# Antibody design against a YozE SAM-like domain

The target was a YozE SAM-like domain-containing protein from Streptomyces.

Target sequence: MNDTADFTRWLKSHTDELNRLGSFARAVANDPHWPAAATVETYREYLEGRGAAPEVIDTLRQAWNEFQHQPHSH

Starting antibody Fv, with heavy (HC) and light (LC) chains each numbered sequentially: VH: QVQLVQSGAEVKKPGASVKVSCKASGYTSTDSFMHWVRQAPGQGLEWMGRILLFLNKIKYAPRLQDRVTMTRDTSTSTVYMELSSLRSEDTAVYYCARTEHDLNTYSDYWGQGTTVTVSS VL: DVVMTQSPLSLPVTLGQPASISCKSSQSLLNGQGEEMLNWFQQRPGQSPRRLIYEASNRDSGVPDRFSGSGSGTDFTLKISRVEAEDVGVYYCMQTVKTPLTFGQGTRLEIK

Computed backbone of the complex, before any changes:
């Protein structure tokens, strides 16, 4: 099981992708207030507190699921 | 709302260089790629490359990579495309564009186009 | 490079009738996240291109409901349910799965 510190690092490795994951990665990379190593619930609360649209919250959830199911995390 | 305003038309001779600017006005909450796309008279669209404005990640179309340079000035929200060793087949309208899906759902903005004419 | 092939290249249509444009890619446009990385653009005479559809089937904001996109893998279709005079222009598909990004040749839609 990967932890939340690994999630942010994993996410930032996707900043060159022309898709929703890539857009989310770029937003995180440009956000100086992105929470340090935290639970996915903390990230969701952070984004909701900043007025994130439901699609952004869905993107966080999908990214987290992909991170947890990536092959090397077994 | 984002607006992309490009520099004016250029007439050049073969072998010269041209540098086209694209200034973004209005605000977005996230960085995204600025693409350059050109269209020769009566022809279709050709992607030239892209630059990620704040993270400075750049990719060029391989056909053009030896002649094209893309740069940015984050203080003025401006990107530049320079094409060197111009040939007559480089005569085209050059567009800057932001066309990726972003976190706020949609991001489709195009500059007005810059006509570059290369003639002897 | 991913080659994008449109058909037809010229599409005369009677006002109020449907139109359909095909786009085929030389390789799958499905990415690792399950997204179909195919966009559709409209270029009206004398204007910059405008995106109509992203990720094969999602209409951009402000695009009329008469435009719809469908398809998967290598075969994609743009449909206009009832063509209006303002729909005259050239339509392009574009893949974003791999660099260099590539467009189809364009389909010129005209009112006959």
């Amino acid at each position: 099981m990967n932890d939340t510190a690994d999630f942010t690092r994993w996410l930032k490795s996707h900043t060159d992708e022309l898709n929703r994951l890539g857009s989310f990665a770029r937003a995180v990379a440009n956000d100086p207030h992105w929470p340090a190593a935290a639970t996915v619930e903390t990230y969701r609360e952070y984004l909701e507190g900043r007025g994130a649209a439901p699609e952004v919250i869905d993107t966080l959830r999908q990214a987290w699921n992909e991170f947890q199911h990536q092959p090397h995390s077994h | 709302q984002v607006q992309l305003v490009q520099s004016g038309a250029e007439v050049k001779k073969p072998g010269a260089s041209v540098k086209v600017s694209c200034k973004a006005s209005g605000y977005t909450s996230t960085d995204s790629f600025m693409h350059w796309v050109r269209q020769a008279p009566g022809q279709g669209l050709e992607w030239m490359g892209r630059i990620l404005l704040f993270l400075n990640k750049i990719k060029y179309a391989p056909r053009l990579q030896d002649r094209v340079t893309m740069t940015r000035d984050t203080s003025t929200s401006t990107v530049y495309m320079e094409l060197s060793s111009l040939r007559s087949e480089d005569t085209a309208v050059y567009y800057c564009a932001r066309t990726e899906h972003d976190l706020n759902t949609y991001s489709d903005y195009w500059g007005q186009g810059t006509t570059v004419t290369v003639s002897s | 490079d991913v080659v994008m092939t449109q058909s037809p290249l010229s599409l005369p249509v009677t006002l109020g009738q449907p139109a359909s444009i095909s786009c085929k890619s030389s390789q799958s446009l499905l990415n690792g996240q399950g997204e179909e990385m195919l966009n559709w653009f409209q270029q009206r005479p004398g204007q910059s291109p405008r995106r109509l559809i992203y990720e094969a089937s999602n209409r951009d904001s402000g695009v009329p409901d008469r435009f719809s996109g469908s398809g998967s893998g290598t075969d994609f279709t743009l449909k206009i349910s009832r063509v209006e005079a303002e729909d005259v222009g050239v339509y392009y598909c574009m893949q974003t799965v791999k660099t260099p990004l590539t467009f189809g040749q364009g389909t010129r839609l005209e009112i006959k």

Every structure here, and every gain, loss or lack of change in binding, was computed rather than measured.

## The CDR loops of both chains

Round 1 made HC T105Y + LC E35T on the starting design, the first template (the best design so far). It had no reliable pose, so its contacts were unknown. The pair weakened predicted binding. Adding a ring to CDR-H3 and removing an acid from CDR-L1 yielded no pose to explain why.

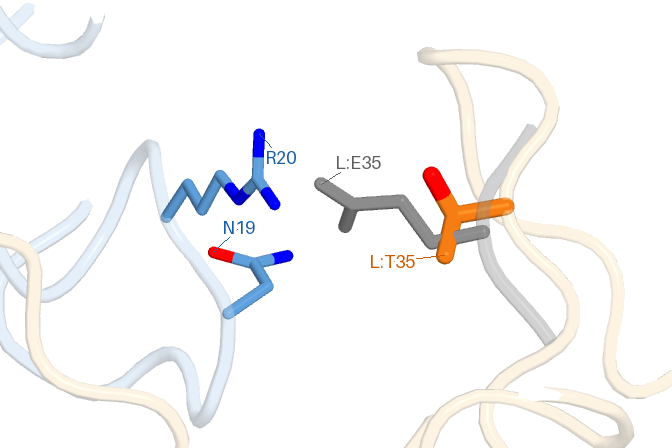
LC E35T near target N19 and R20, with the old side chain gray, the new one orange and target residues blue. In every panel, a dashed line is a polar contact in that particular model; the description keeps to bonds found in a majority of the models.

Round 2 put arginines into CDR-H1 and CDR-H3 and a ring into CDR-L3. Carrying HC F33R + HC T105R + LC L101F, the binder was predicted to bind worse than the template. Its placement stayed uncertain, and charge could not be separated from bulk.

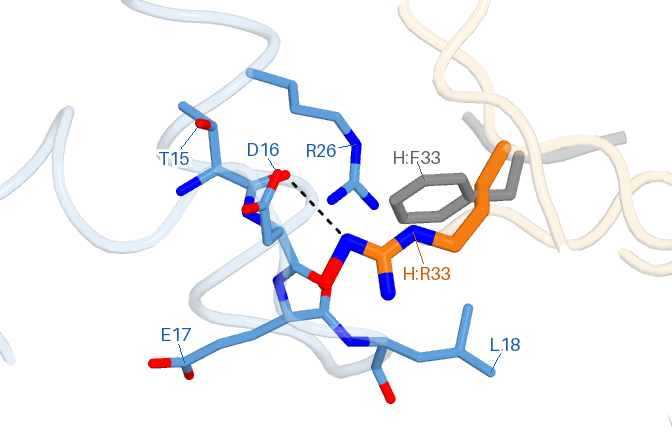
HC F33R beside target D16, L18 and R26.

Round 3 tried an acid at HC 33, in HC F33D + HC K57R + LC E35T. The computed consequence was weakened binding, again without a settled pose. Both charges had now fared poorly in place of HC F33, hinting that the ring mattered, though neither was tested alone.

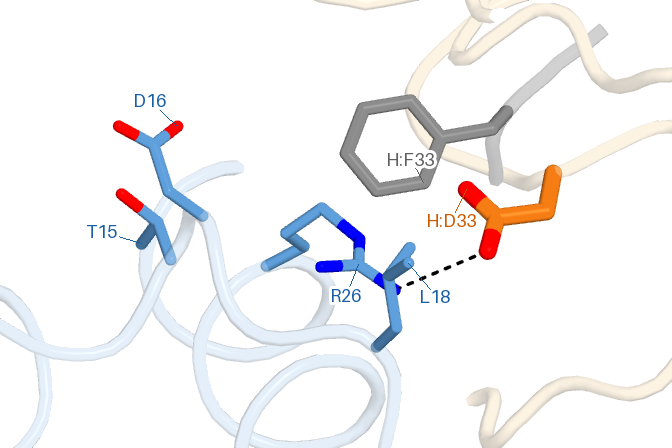
HC F33D beside target D16, L18 and R26.

Round 4, HC T105F + LC E55A + LC T96F, replaced three polar residues with hydrophobic ones. It weakened modelled binding. The extra nonpolar surface brought no dependable contacts to interpret.

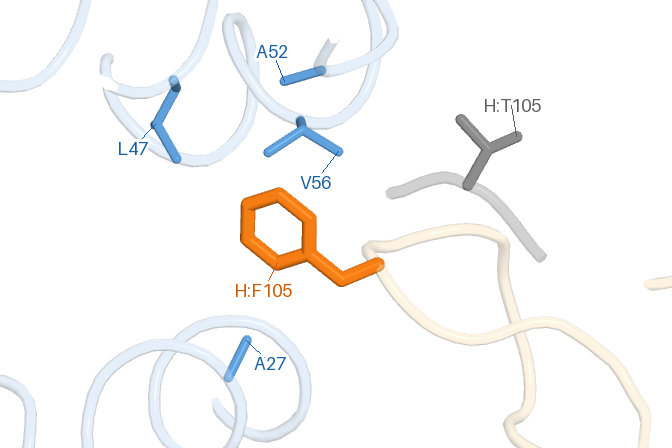
HC T105F near target A27, L47, A52 and V56, with the old binder laid onto the new pose.

Round 5 made two HC leucines polar and shortened an LC acid. With HC L55H + HC L103N + LC E35D, the binder was expected to bind worse than the template. Lost hydrophobic surface was a possible cause, but no trustworthy structure supported it.

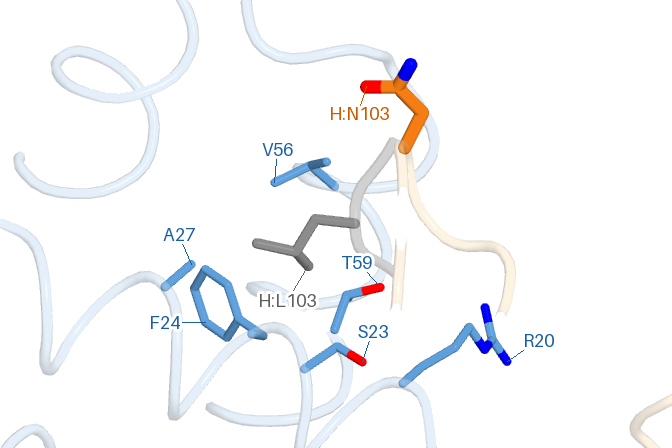
HC L103N among target S23, F24, V56 and T59.

Round 6, HC R50S + LC N58F, removed a charge from CDR-H2 and added a ring to CDR-L2. The predicted consequence was weaker binding. The pose, and hence the cause, remained unresolved.

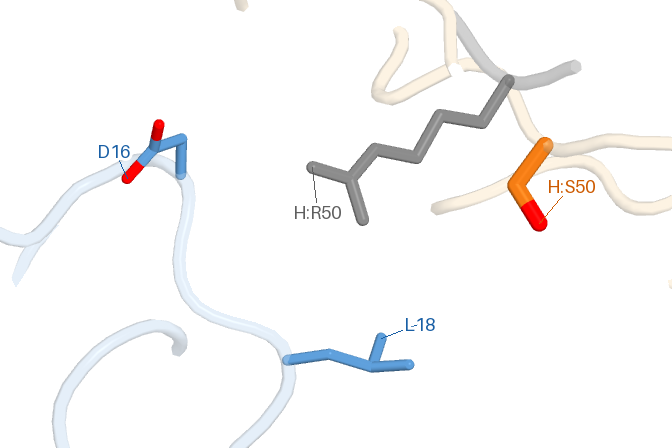
HC R50S near target D16 and L18.

Round 7, HC D31S + LC E55K, neutralized an acid in CDR-H1 and reversed a charge in CDR-L2. It had essentially no effect on predicted binding. No clear pose emerged, and the template was kept.

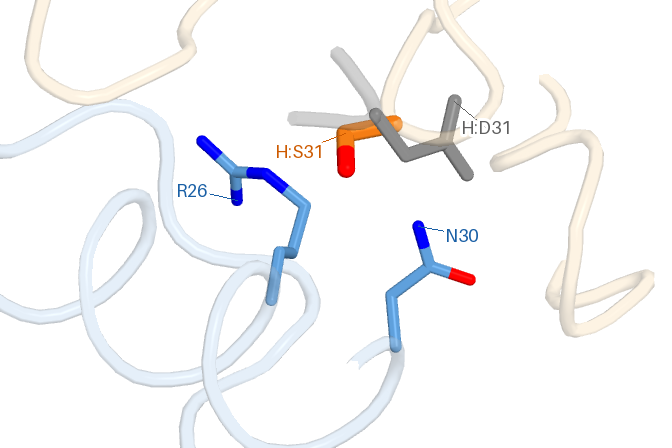
HC D31S near target R26 and N30.

Round 8 placed a ring in CDR-H1 and basic residues in CDR-H3 and CDR-L2. Carrying HC T30F + HC H101K + LC E55R, the binder was modelled as binding worse than the template. There were no reliable contacts to account for this.

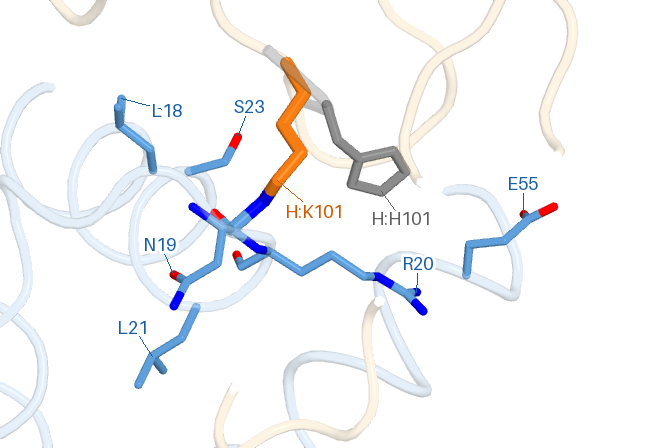
HC H101K near target N19, R20 and E55.

Round 9, HC T30P + HC H101L + HC N104F, made three polar positions in CDR-H1 and CDR-H3 nonpolar. The computed consequence was strengthened binding, and this design became the template.

A credible pose now appeared. HC P30 rested on target A27, HC L101 on target N19, and HC F104 on target A27 and V56. Phenylalanine plausibly covered these small hydrophobic side chains better than asparagine, and proline may have stiffened its loop, but no substitution could be credited alone.

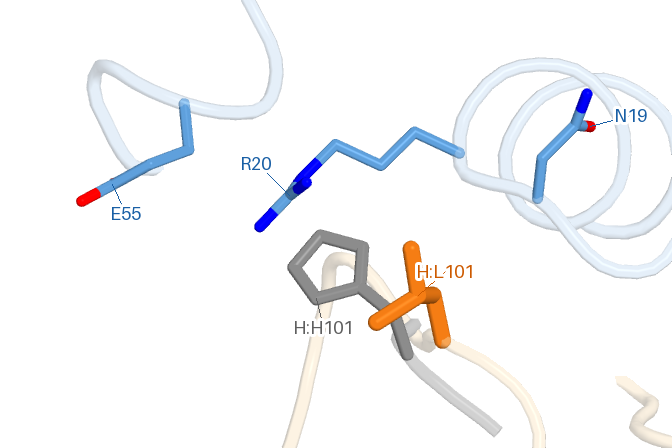
HC H101L near target N19, R20 and E55.

## The HC loops and the target helices

Round 10 made HC L55I + HC L101S + HC L103V. HC L55 had lain against target A29, and HC L101 against target N19. HC L103 had contacted target R20, F24 and T59, with a backbone hydrogen bond to target S23. The substitutions greatly weakened predicted binding, and the pose became uncertain. Serine and valine may have been too short to replace the CDR-H3 leucines.

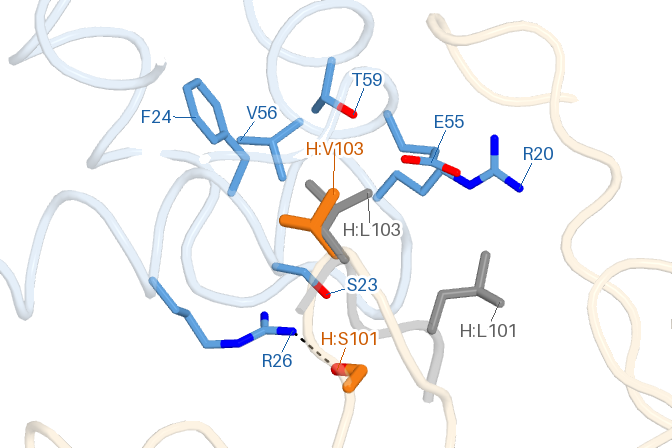
HC L103V and HC L101S with target R20, S23, F24 and T59.

Round 11 made HC P30D + HC K57S + LC N31S. HC P30 had touched target A27, and LC N31 had grazed target N19. HC K57 had formed a hydrogen bond with target T15 and a salt bridge with target D16. The variant was predicted to bind like the template, which was retained.

HC S57 hydrogen-bonded to target D16, while HC D30 and LC S31 only brushed target N30 and N19, respectively. Elsewhere, HC D31 gained contact with target R26, and HC F54 with target R26 and A29. HC H35 and E100 left target L18, and HC L55 left target A29. These gains and losses may have cancelled, with serine preserving a polar link.

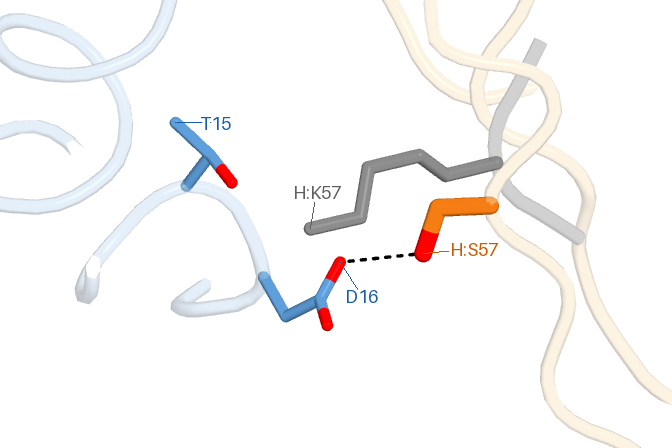
HC K57S beside target T15 and D16.

Round 12 made HC P30V + HC L55F + LC M37L. HC P30 and L55 had met target A27 and A29, respectively, and LC M37 had skimmed target L18 and N19. The modelled consequence was weakened binding. Without a dependable pose, the loss could not be traced to any one substitution.

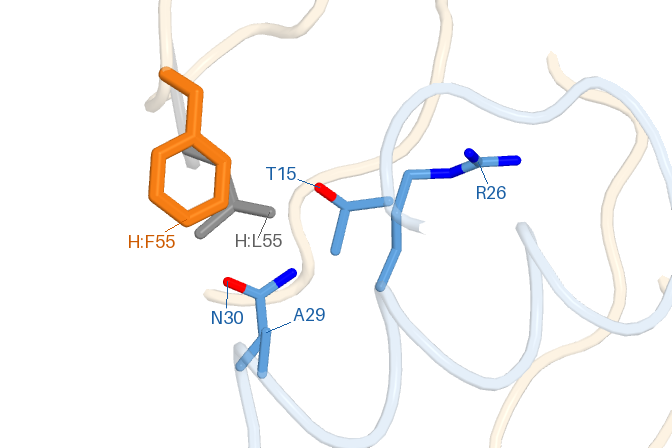
HC L55F near target T15, R26, A29 and N30.

Round 13 made HC H35L + HC D102Y + HC L103M. HC H35 had leaned on target L18, HC D102 had lightly touched target S23, and HC L103 had sat against target R20, F24 and T59. The combination sharply weakened predicted binding and left no clear pose. A bulky tyrosine beside a flexible methionine may have disturbed the fit of CDR-H3, although losing the histidine could also have contributed.

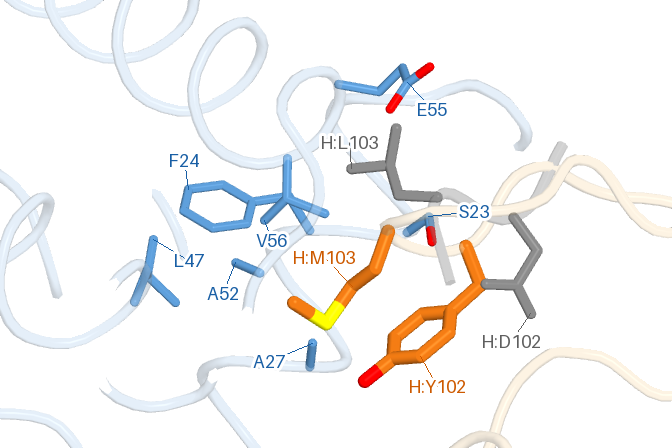
HC L103M and HC D102Y near target S23, F24 and V56, with the variant laid onto the earlier design's pose.

## The target loop from T15 to N19

Round 14 made HC F33R + HC K57Y + HC E100M. HC F33 had covered target D16, L18 and R26, and HC K57 had bonded to target T15 and D16. HC E100 had touched target L18 and formed a salt bridge with target R26. Carrying these substitutions, the binder was predicted to bind far worse than the template.

It could no longer be placed reliably. The changes removed the binder's half of two salt bridges and put a positive charge where the ring had faced target R26, so poorer charge matching was a likely contributor.

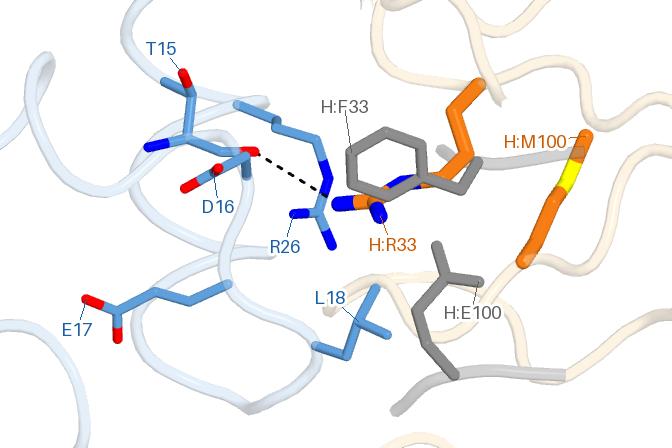
HC F33R and HC E100M with target D16, L18 and R26.

Round 15, HC K57V + LC L101I, changed the lysine facing target T15 and D16 and a leucine lying on target L18. The computed consequence was much weaker binding, with no settled pose. Unlike the serine of round 11, valine offered no side-chain hydrogen bond to target D16. That may explain the difference, though isoleucine's branching might also have fitted target L18 poorly.

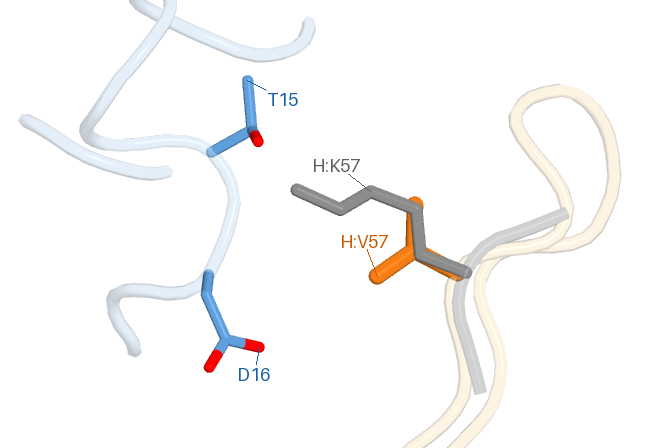
HC K57V beside target T15 and D16.

Round 16 made HC S32T + HC L101N + LC E55D. HC L101 had rested on target N19, while HC S32 and LC E55 had only grazed target R26 and R20, respectively. The set weakened predicted binding.

HC T32 still grazed target R26, but HC N101 and LC D55 held no steady contact. HC E100 lost target L18 and its salt bridge to target R26, and LC E35 lost its hydrogen bond to target N19. A new hydrogen bond from HC D102 to target S23, and closer packing of LC M37 on target N19, apparently did not compensate. Leucine at HC 101 may have helped seat its neighbours.

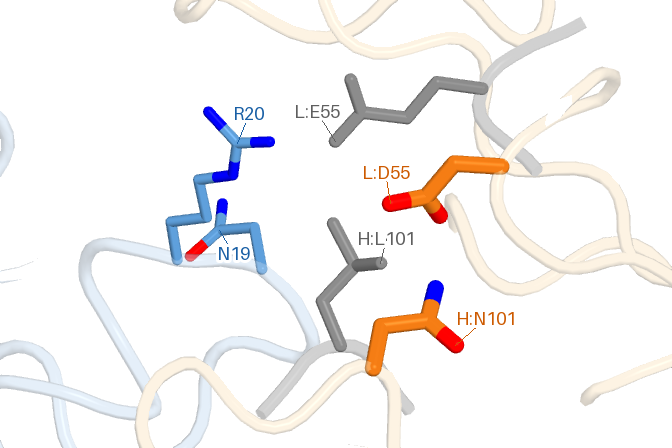
HC L101N and LC E55D near target N19 and R20.

## Around target R26, N30 and L21

Round 17 made HC D31G + HC S107K + LC T96I, still on the round 9 template. HC D31 had brushed target R26 and N30, HC S107 had made no lasting contact, and LC T96 had lain against target L18. With these substitutions, the binder was predicted to bind far better than the template, and replaced it.

HC G31 brushed target R26, HC K107 had no steady partner, and LC I96 stayed on target L18. Elsewhere, target D16 gained packing from HC L52 and a salt bridge from HC K59. HC P30 moved from target A27 to N30, HC H35 left target L18, and HC L55 left target A29.

Isoleucine plausibly suited target L18 better than threonine did, and glycine may have let CDR-H1 resettle. The direct contacts changed too little to explain so large a gain, and no substitution was isolated.

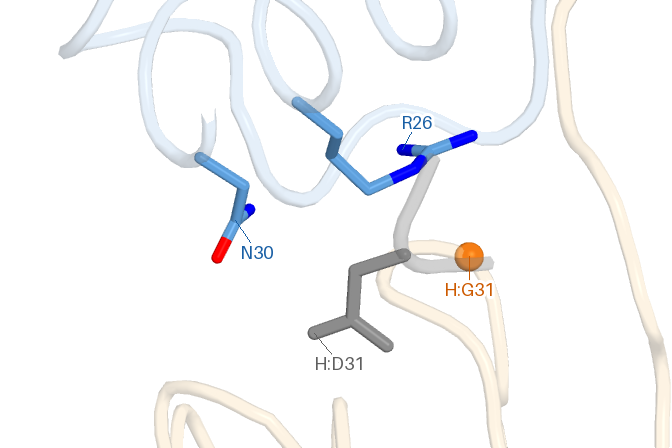
HC D31G near target R26 and N30.

Round 18 made HC L55F + LC Q33L. In this template, HC L55 had touched target T15, while LC Q33 had met target L21 and hydrogen-bonded to target E66. The predicted consequence was strengthened binding, and both substitutions were kept.

HC F55 lay against target R26 and A29. LC L33 contacted target R20, L21, Q62 and E66 and made a backbone hydrogen bond to target R20, while HC L101 again packed against target N19. Broader packing probably outweighed the lost glutamine bond. HC L55F had also been part of the round 12 loss, so its value may have depended on context, or the accompanying substitutions may have decided both outcomes.

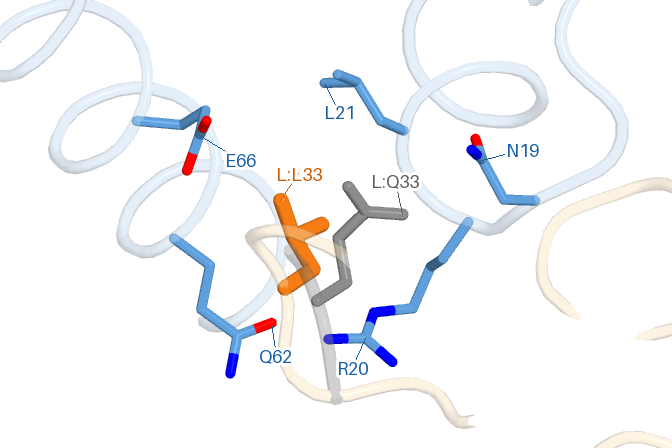
LC Q33L among target R20, L21, Q62 and E66.

## The interface as a whole

The best design combined the substitutions of rounds 9, 17 and 18. It had a confidently modelled interface and was predicted to bind far better than the start.

Final sequence: VH: QVQLVQSGAEVKKPGASVKVSCKASGYTSPGSFMHWVRQAPGQGLEWMGRILLFFNKIKYAPRLQDRVTMTRDTSTSTVYMELSSLRSEDTAVYYCARTELDLFTYKDYWGQGTTVTVSS VL: DVVMTQSPLSLPVTLGQPASISCKSSQSLLNGLGEEMLNWFQQRPGQSPRRLIYEASNRDSGVPDRFSGSGSGTDFTLKISRVEAEDVGVYYCMQIVKTPLTFGQGTRLEIK

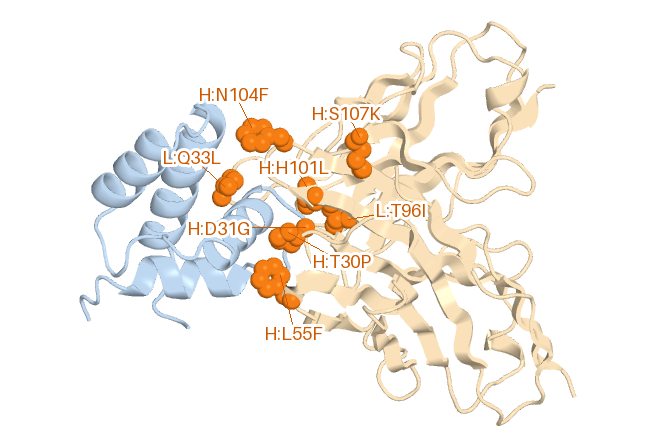
The whole final complex, with the target pale blue, the binder pale orange and side chains that differ from the start as orange spheres.

Along the target's helices, the predictions favored hydrophobic side chains: HC L103 on target S23, F24 and V56, HC F104 on target V56 and nearby A53, and LC L33 around target L21. HC P30, F54 and F55 together covered target R26, A29 and N30. Around target L18 and N19, they favored an aromatic residue at HC 33, leucine at HC 101 and methionine at LC 37. Glycine at HC 31, lysine at HC 107 and isoleucine at LC 96 were favored as a group.

This packing came with complementary polar partners: HC R50 for target D16, LC E35 for target R20, and lysine, or possibly serine, at HC 57 for target T15 and D16. The predictions disfavored designs with a charge at HC 33, a polar residue replacing HC L101, any tested replacement of HC L103, or valine or tyrosine at HC 57, although each was only ever tried alongside other substitutions.